The target is a C2 domain-containing protein from Cyperoideae.

Target sequence: MPGSFQLKFDVKVIKLAEFIEKGSDEKLFIRYYIPAFGDRRIQVDTKEIQSNKNVSWNECASFVCHVNSDQIEQLDSSRITFELRSKRTRQIFGGMTRSKLLAGGEILWKDVLESKGMQLEKWVKFSQKSGKLDGFKLPNLLVEMKAQVTRDAILHGKRRCGSDKVCDWAGSEVDMFSVETLID

Starting minibinder: MIIIELQSGTEITEVGNKVFVKLPEGDDSVSADVERKDNVYYINVYLVKSGETLQTVQVEVDN

A model of the two together, with the target as the first chain:
């Protein structure tokens, strides 16, 4: 099938360059978004870390997506958005405390694809909303990405591709489960 | 189909309106729920260890 590809990539959220001095009882985490390929969007949150001098996650997630040539072409204008968020340290009582967005930044897919070996380590510059703030610096986020694009073989596109149901996960071995939405 | 592998070795496979979660051996646990926002459905998968959420993945489900 012409134009059928497999996109593999890793996103590693490493650490903040500077940190907020002690004086907050909040936890920090990073939320990032993988752009939709067609009809799918993925959001990943890192673990929450008490704000202190050394905020480091060193968390990696790996992704394998099946894409067509149009979607690969769209990567040149796509980005991965990173958000620095905070959450109160204590919050159990009646509160579904939503996280607070502190800062945002991005990595352009184009920059990853044009890097040597399609591997990019970058200090993402965070910006706060409109900047009336002064004297206070937002930390940068160290992120590493690696990508690989390979051409897919057409295996089962003849019969099962486009089914509204996945084949049952026949091998119900070990610790595996599924979650399904009832849509209409 | 999207396959996501988290640092813990937990593997999440999204196909259609289903998400399959495979856990590595160990005492990690995974919980999941379904969320609707603005008429869009999401499946949330939480990696939990010792009562503390380590990573969370949210997948938008489309039909």
């Amino acid at each position: 099938m012409p134009g059928s590809f497999q996109l593999k990539f890793d996103v590693k959220v490493i650490k903040l360059a500077e940190f907020i001095e002690k004086g907050s009882d909040e936890k920090l985490f990073i939320r990032y978004y993988i752009p939709a390929f067609g009809d799918r969007r993925i959001q990943v949150d890192t673990k929450e870390i008490q704000s202190n001098k050394n905020v480091s996650w060193n968390e990696c997630a790996s992704f394998v997506c099946h894409v067509n040539s149009d979607q690969i072409e769209q990567l040149d204008s796509s980005r991965i958005t990173f958000e620095l968020r905070s959450k109160r340290t204590r919050q159990i009582f009646g509160g579904m405390t939503r996280s607070k967005l502190l800062a945002g930044g991005e990595i352009l897919w184009k920059d990853v694809l044009e890097s040597k070996g399609m591997q990019l380590e970058k200090w993402v510059k965070f910006s706060q909303k409109s900047g009336k703030l002064d004297g206070f610096k937002l930390p940068n986020l160290l992120v590493e990405m690696k990508a690989q694009v390979t051409r897919d073989a057409i295996l089962h596109g003849k019969r099962r591709c486009g089914s509204d149901k996945v084949c049952d996960w026949a091998g119900s071995e070990v610790d595996m489960f599924s979650v399904e939405t009832l849509i209409d | 189909m999207i396959i996501i592998e988290l640092q813990s070795g937990t593997e999440i496979t999204e196909v259609g309106n289903k998400v399959f979660v495979k856990l590595p051996e160990g005492d990690d646990s995974v919980s999941a729920d379904v969320e609707r926002k603005d008429n869009v459905y999401y499946i949330n998968v939480y990696l939990v260890k010792s009562g503390e959420t380590l990573q969370t993945v949210q997948v938008e489900v489309d039909n």

Everything said here about structures and binding comes from computation, not measurement.

## Trial 1

What does the replacement E60D do to the starting binder, the first template?

It brings a large predicted loss. E60, on the binder's sixth strand, hydrogen-bonds backbone to backbone with target R41. Aspartate keeps the charge on a shorter side chain, yet the variant cannot be placed reliably on the target. The contacts do not explain why.

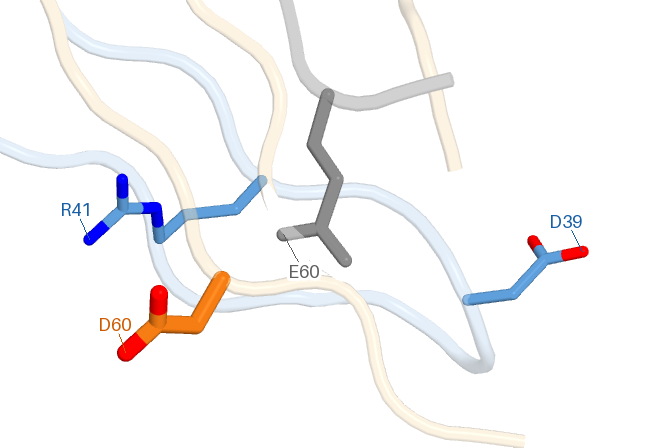
E60D overlaid on the template's pose near target D39 and R41, with the old side chain gray, the new one orange and target residues blue. The close-ups each come from a single predicted structure, whose polar contacts are dashed; only those that persist from model to model count as bonds in the text.

## Trial 2

How does E60K fare?

The calculation strongly disfavors it. Lysine puts a positive charge where the binder's backbone pairs with target R41, and no dependable pose emerges. Repulsion from that arginine may contribute, though aspartate fares badly in this template without reversing the charge.

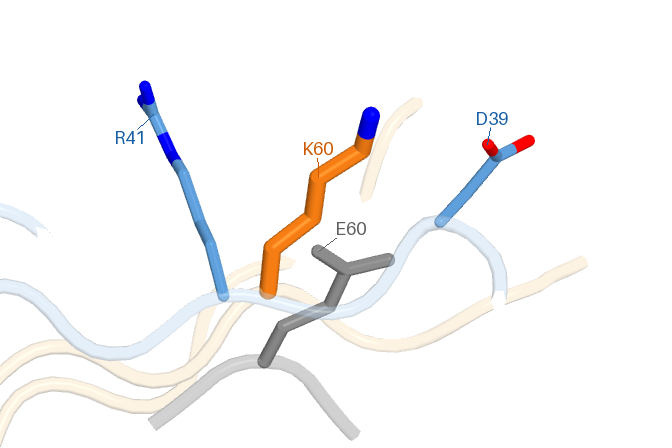
E60K near target D39 and R41.

## Trial 3

What is the effect of Q58D?

The predicted effect is strongly negative. Q58, also on the sixth strand, rests against target Q43 and pairs with its backbone. Aspartate is shorter and generally less suited to strands, which may be why the variant's placement becomes uncertain.

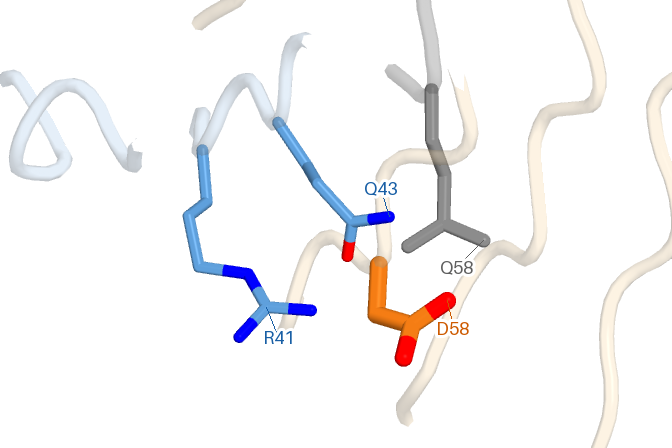
Q58D overlaid on the template's pose, with target R41 and Q43.

## Trial 4

Does I3Y help or hurt?

It is expected to hurt badly. I3, on the binder's first strand, makes a backbone hydrogen bond with target V64. Tyrosine finds no convincing arrangement, perhaps because its ring fits this pairing less well than branched isoleucine does.

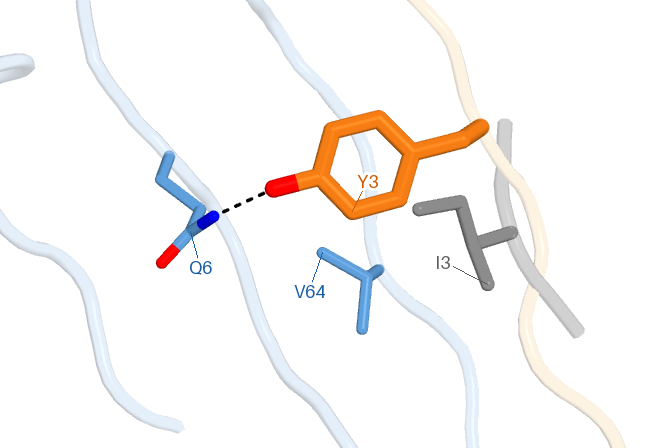
I3Y near target Q6 and V64.

## Trial 5

What follows from K22F?

A large predicted loss follows. K22, on the binder's third strand, only grazes target V174, D175 and M176. Phenylalanine offers more nonpolar surface, but the modelled complex becomes unreliable. Such faint original contacts give little clue to the cause.

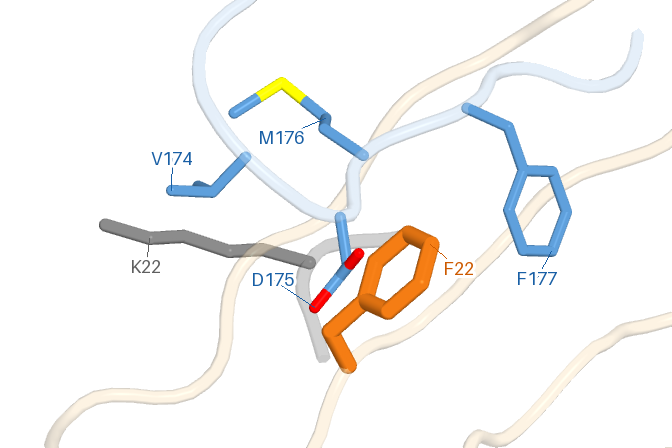
K22F overlaid on the template's pose, with target V174, D175, M176 and F177.

## Trial 6

How does the calculation treat L54R?

It is heavily disfavored. Binder L54, on the sixth strand, pairs with the backbone of target K47. Arginine leaves the pose unresolved, possibly because it trades a nonpolar side chain for a positive one beside a lysine.

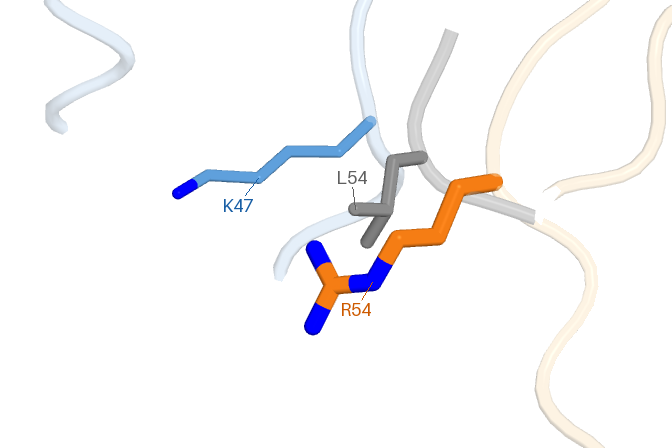
L54R overlaid on the template's pose, with target K47.

## Trial 7

What happens with L54E and E60L together?

The pair is expected to hurt greatly. These binder positions pair with the backbones of target K47 and R41, respectively. Glutamate could in principle complement K47, while leucine removes a negative charge near R41. No trustworthy pose results, and neither replacement can be blamed individually.

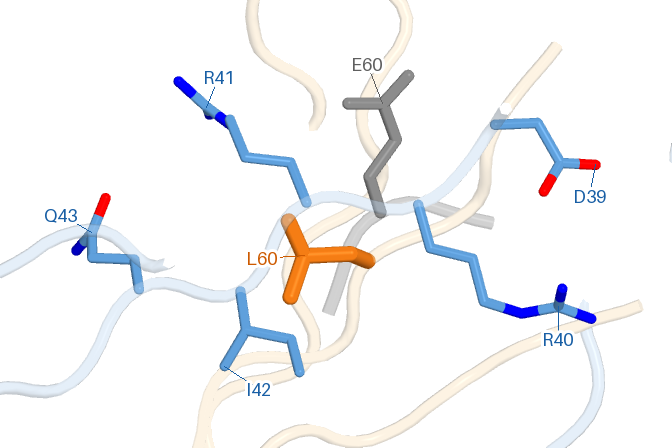
E60L overlaid on the template's pose, with target D39, R40, R41, I42 and Q43.

## Trial 8

What does A32F change?

Its predicted effect is sharply negative. A32, on the binder's fourth strand, lightly brushes target F177 and V179. These nonpolar neighbors might suit a ring, but the variant has no well-defined placement. There may be too little room for phenylalanine.

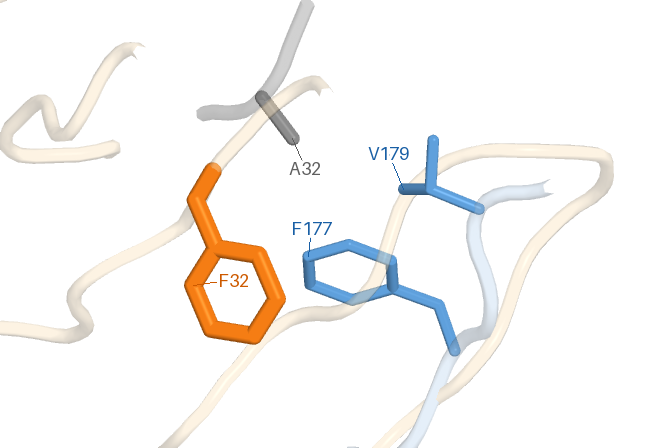
A32F overlaid on the template's pose, with target F177 and V179.

## Trial 9

How do E14K and K22I perform as a pair?

They give a large predicted loss. E14, on the binder's second strand, forms a salt bridge with target R40, which lysine cannot do. K22I makes a marginal contact position nonpolar. Either could account for the now uncertain pose, especially as K22F is also disfavored.

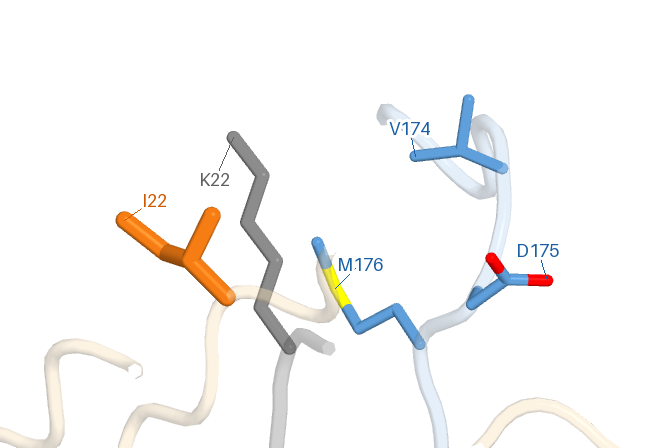
K22I overlaid on the template's pose, with target V174, D175 and M176.

## Trial 10

What comes of F20W?

The calculation comes out strongly against it. F20, on the binder's third strand, lies against target S178. Tryptophan remains aromatic but yields no credible pose, so its larger ring system may be hard to accommodate.

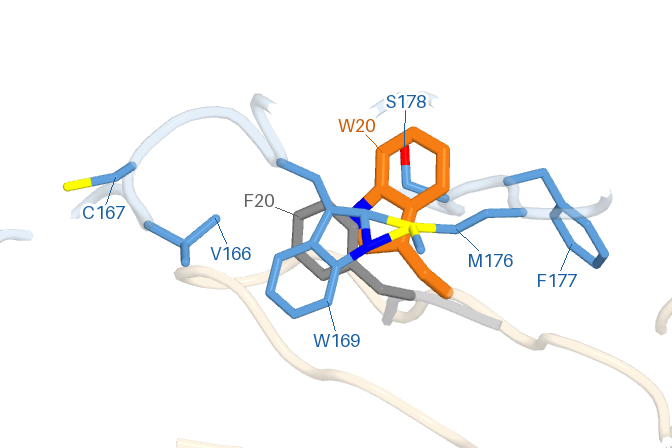
F20W overlaid on the template's pose, with target V166, C167, W169, M176, F177 and S178.

## Trial 11

Does Y41F make a difference?

Yes, a large predicted loss. Y41, on the binder's fifth strand, leans on target T181 and I183. Phenylalanine lacks only the hydroxyl, yet the binder's position becomes doubtful. The contacts do not explain this, and such sensitivity suggests that the template's modelled pose is fragile.

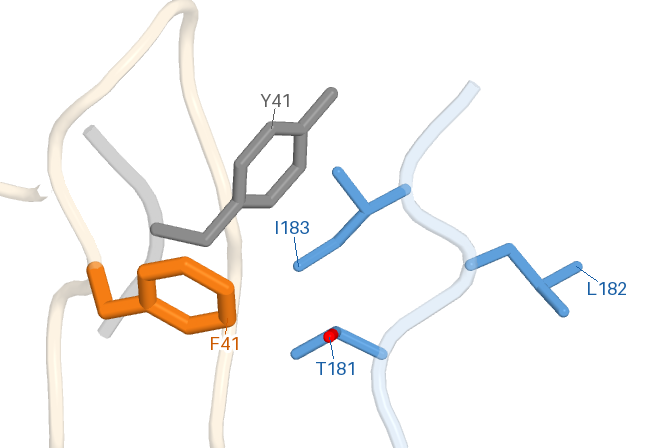
Y41F overlaid on the template's pose, with target T181, L182 and I183.

## Trial 12

What do I2T and Q55E do together?

They produce a predicted gain and become part of the template. On the binder's first strand, T2 keeps isoleucine's contacts with target I42 and C65 using a smaller, more polar side chain. On the sixth, Q55's hydrogen bond to target E59 gives way to a close approach of like charges, which is normally unfavorable.

Elsewhere, binder Q7 settles against target E59 and binder K22 against target V174. Binder N17 loses its hydrogen bonds to target T181, and binder K18 its contact with target E180. These changes do not clearly explain the gain, and neither replacement can take the credit alone.

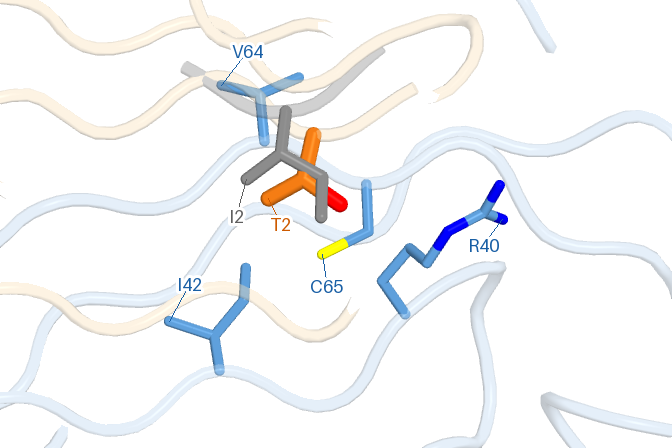
I2T with target R40, I42, V64 and C65.

## Trial 13

What does E60D do in the template containing T2 and E55?

Here it gives a large predicted gain and is carried forward. The pose shifts. D60 keeps glutamate's backbone pairing and contact with target R41, while adding a hydrogen bond to that residue's backbone and contact with target R40. Binder V57 now meets target V44, and binder D62 meets R40. Meanwhile, binder E14 loses its salt bridge to R40, and binder T2 leaves target I42.

The shorter side chain may let the sixth strand sit more snugly in this pose. Since the same replacement is strongly disfavored in trial 1, its benefit appears to depend on T2, E55 or both.

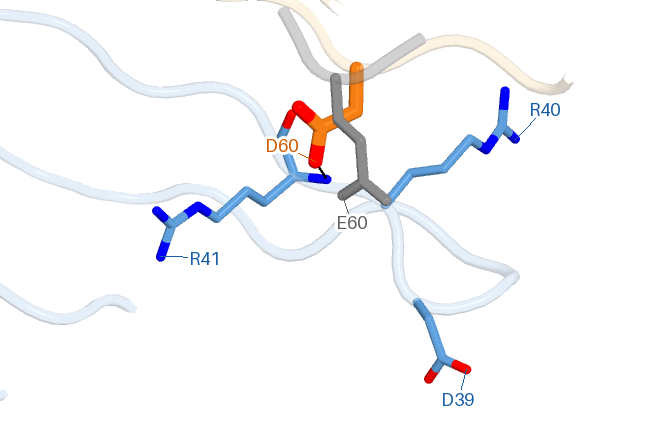
E60D with target D39, R40 and R41.

## Trial 14

How does V59I compare with the template?

The predicted effect is about neutral, so the template keeps valine. V59, on the sixth strand, just skims target R41, whereas the slightly larger isoleucine reaches target I42. Both branched side chains suit a strand, and the added nonpolar contact apparently offers little.

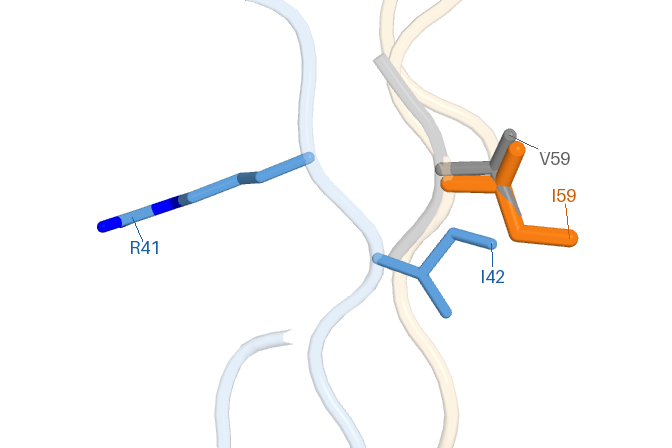
V59I with target R41 and I42.

## Trial 15

What is the result of E55N?

It is expected to hurt considerably. Binder E55 has only glancing contact with target D45 and E59. Asparagine removes a negative charge near these acids, yet no reliable pose remains, so charge repulsion is a poor guide here. Glutamine and glutamate both support a pose, hinting that their greater length or better fit to a strand matters.

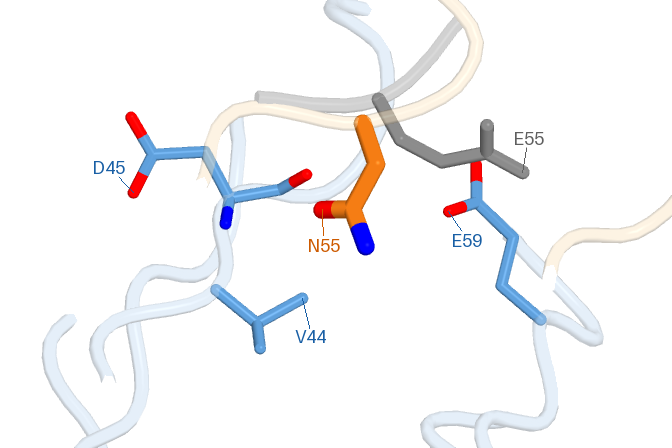
E55N overlaid on the template's pose, with target V44, D45 and E59.

## Trial 16

How do E5K and Q7N fare together?

The calculation strongly disfavors them. In the template, binder E5 pairs with the backbone of target S62. Binder Q7, in the following loop, touches target E59 and hydrogen-bonds to the backbone of target C60. The variant adopts a different pose, in which neither K5 nor N7 holds a lasting target contact. Charge reversal, the shorter amide or both may undo the first strand's pairing.

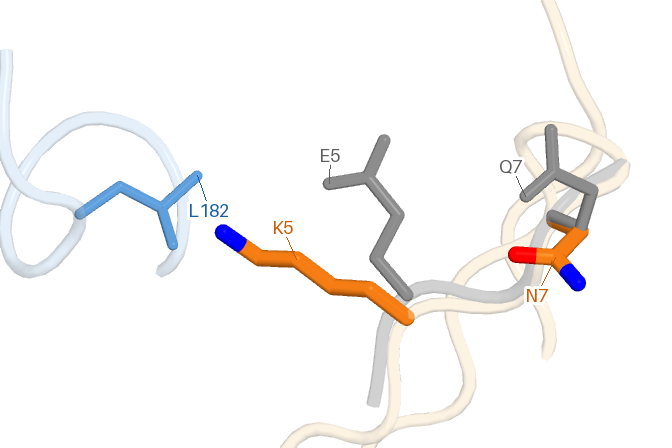
Q7N and E5K, with the old binder overlaid on the new pose and target L182 shown.

## What the target wants

The best design comes from trial 13 and carries I2T, Q55E and E60D. Its modelled interface is confident, with a large predicted gain over the start.

Final sequence: MTIIELQSGTEITEVGNKVFVKLPEGDDSVSADVERKDNVYYINVYLVKSGETLETVQVDVDN

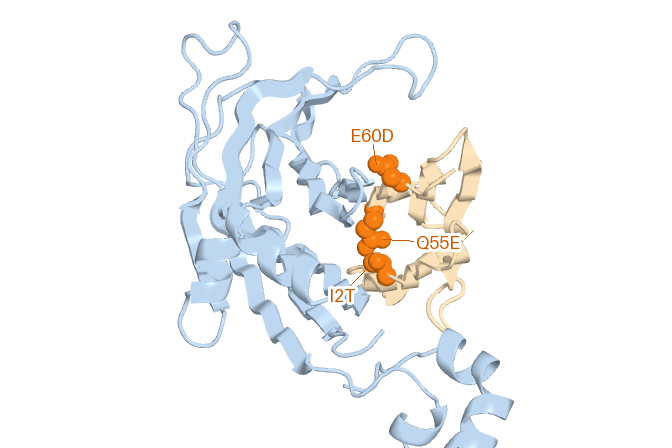
The final complex, with the target pale blue, the binder pale orange and side chains that differ from the start as orange spheres.

The predictions favor a binder that pairs backbone to backbone with two target strands. Binder M1, I3, E5 and Q7 pair with target H66, V64, S62 and C60, while binder T56, Q58 and D60 pair with target D45, Q43 and R41. The starting design's contacts around target F177 to I183 do not feature in the final interface.

Nonpolar side chains support this pairing: binder I4 against target I42 and F63, and binder V57 against target V44, though neither position is varied. Binder position 59 accepts valine or isoleucine. Near target R40 and R41, the favored design presents short acids, with D62 forming a salt bridge to R40 and D60 helping only in the template that has T2 and E55.

The predictions favor keeping I3, Q58 and the E5/Q7 pair, and avoiding asparagine at binder position 55. In the starting template they also disfavor positive charges at 54 and 60, larger aromatic side chains at 3, 20, 22 and 32, and removal of Y41's hydroxyl. As E60D shows, such preferences can reverse when the rest of the binder changes.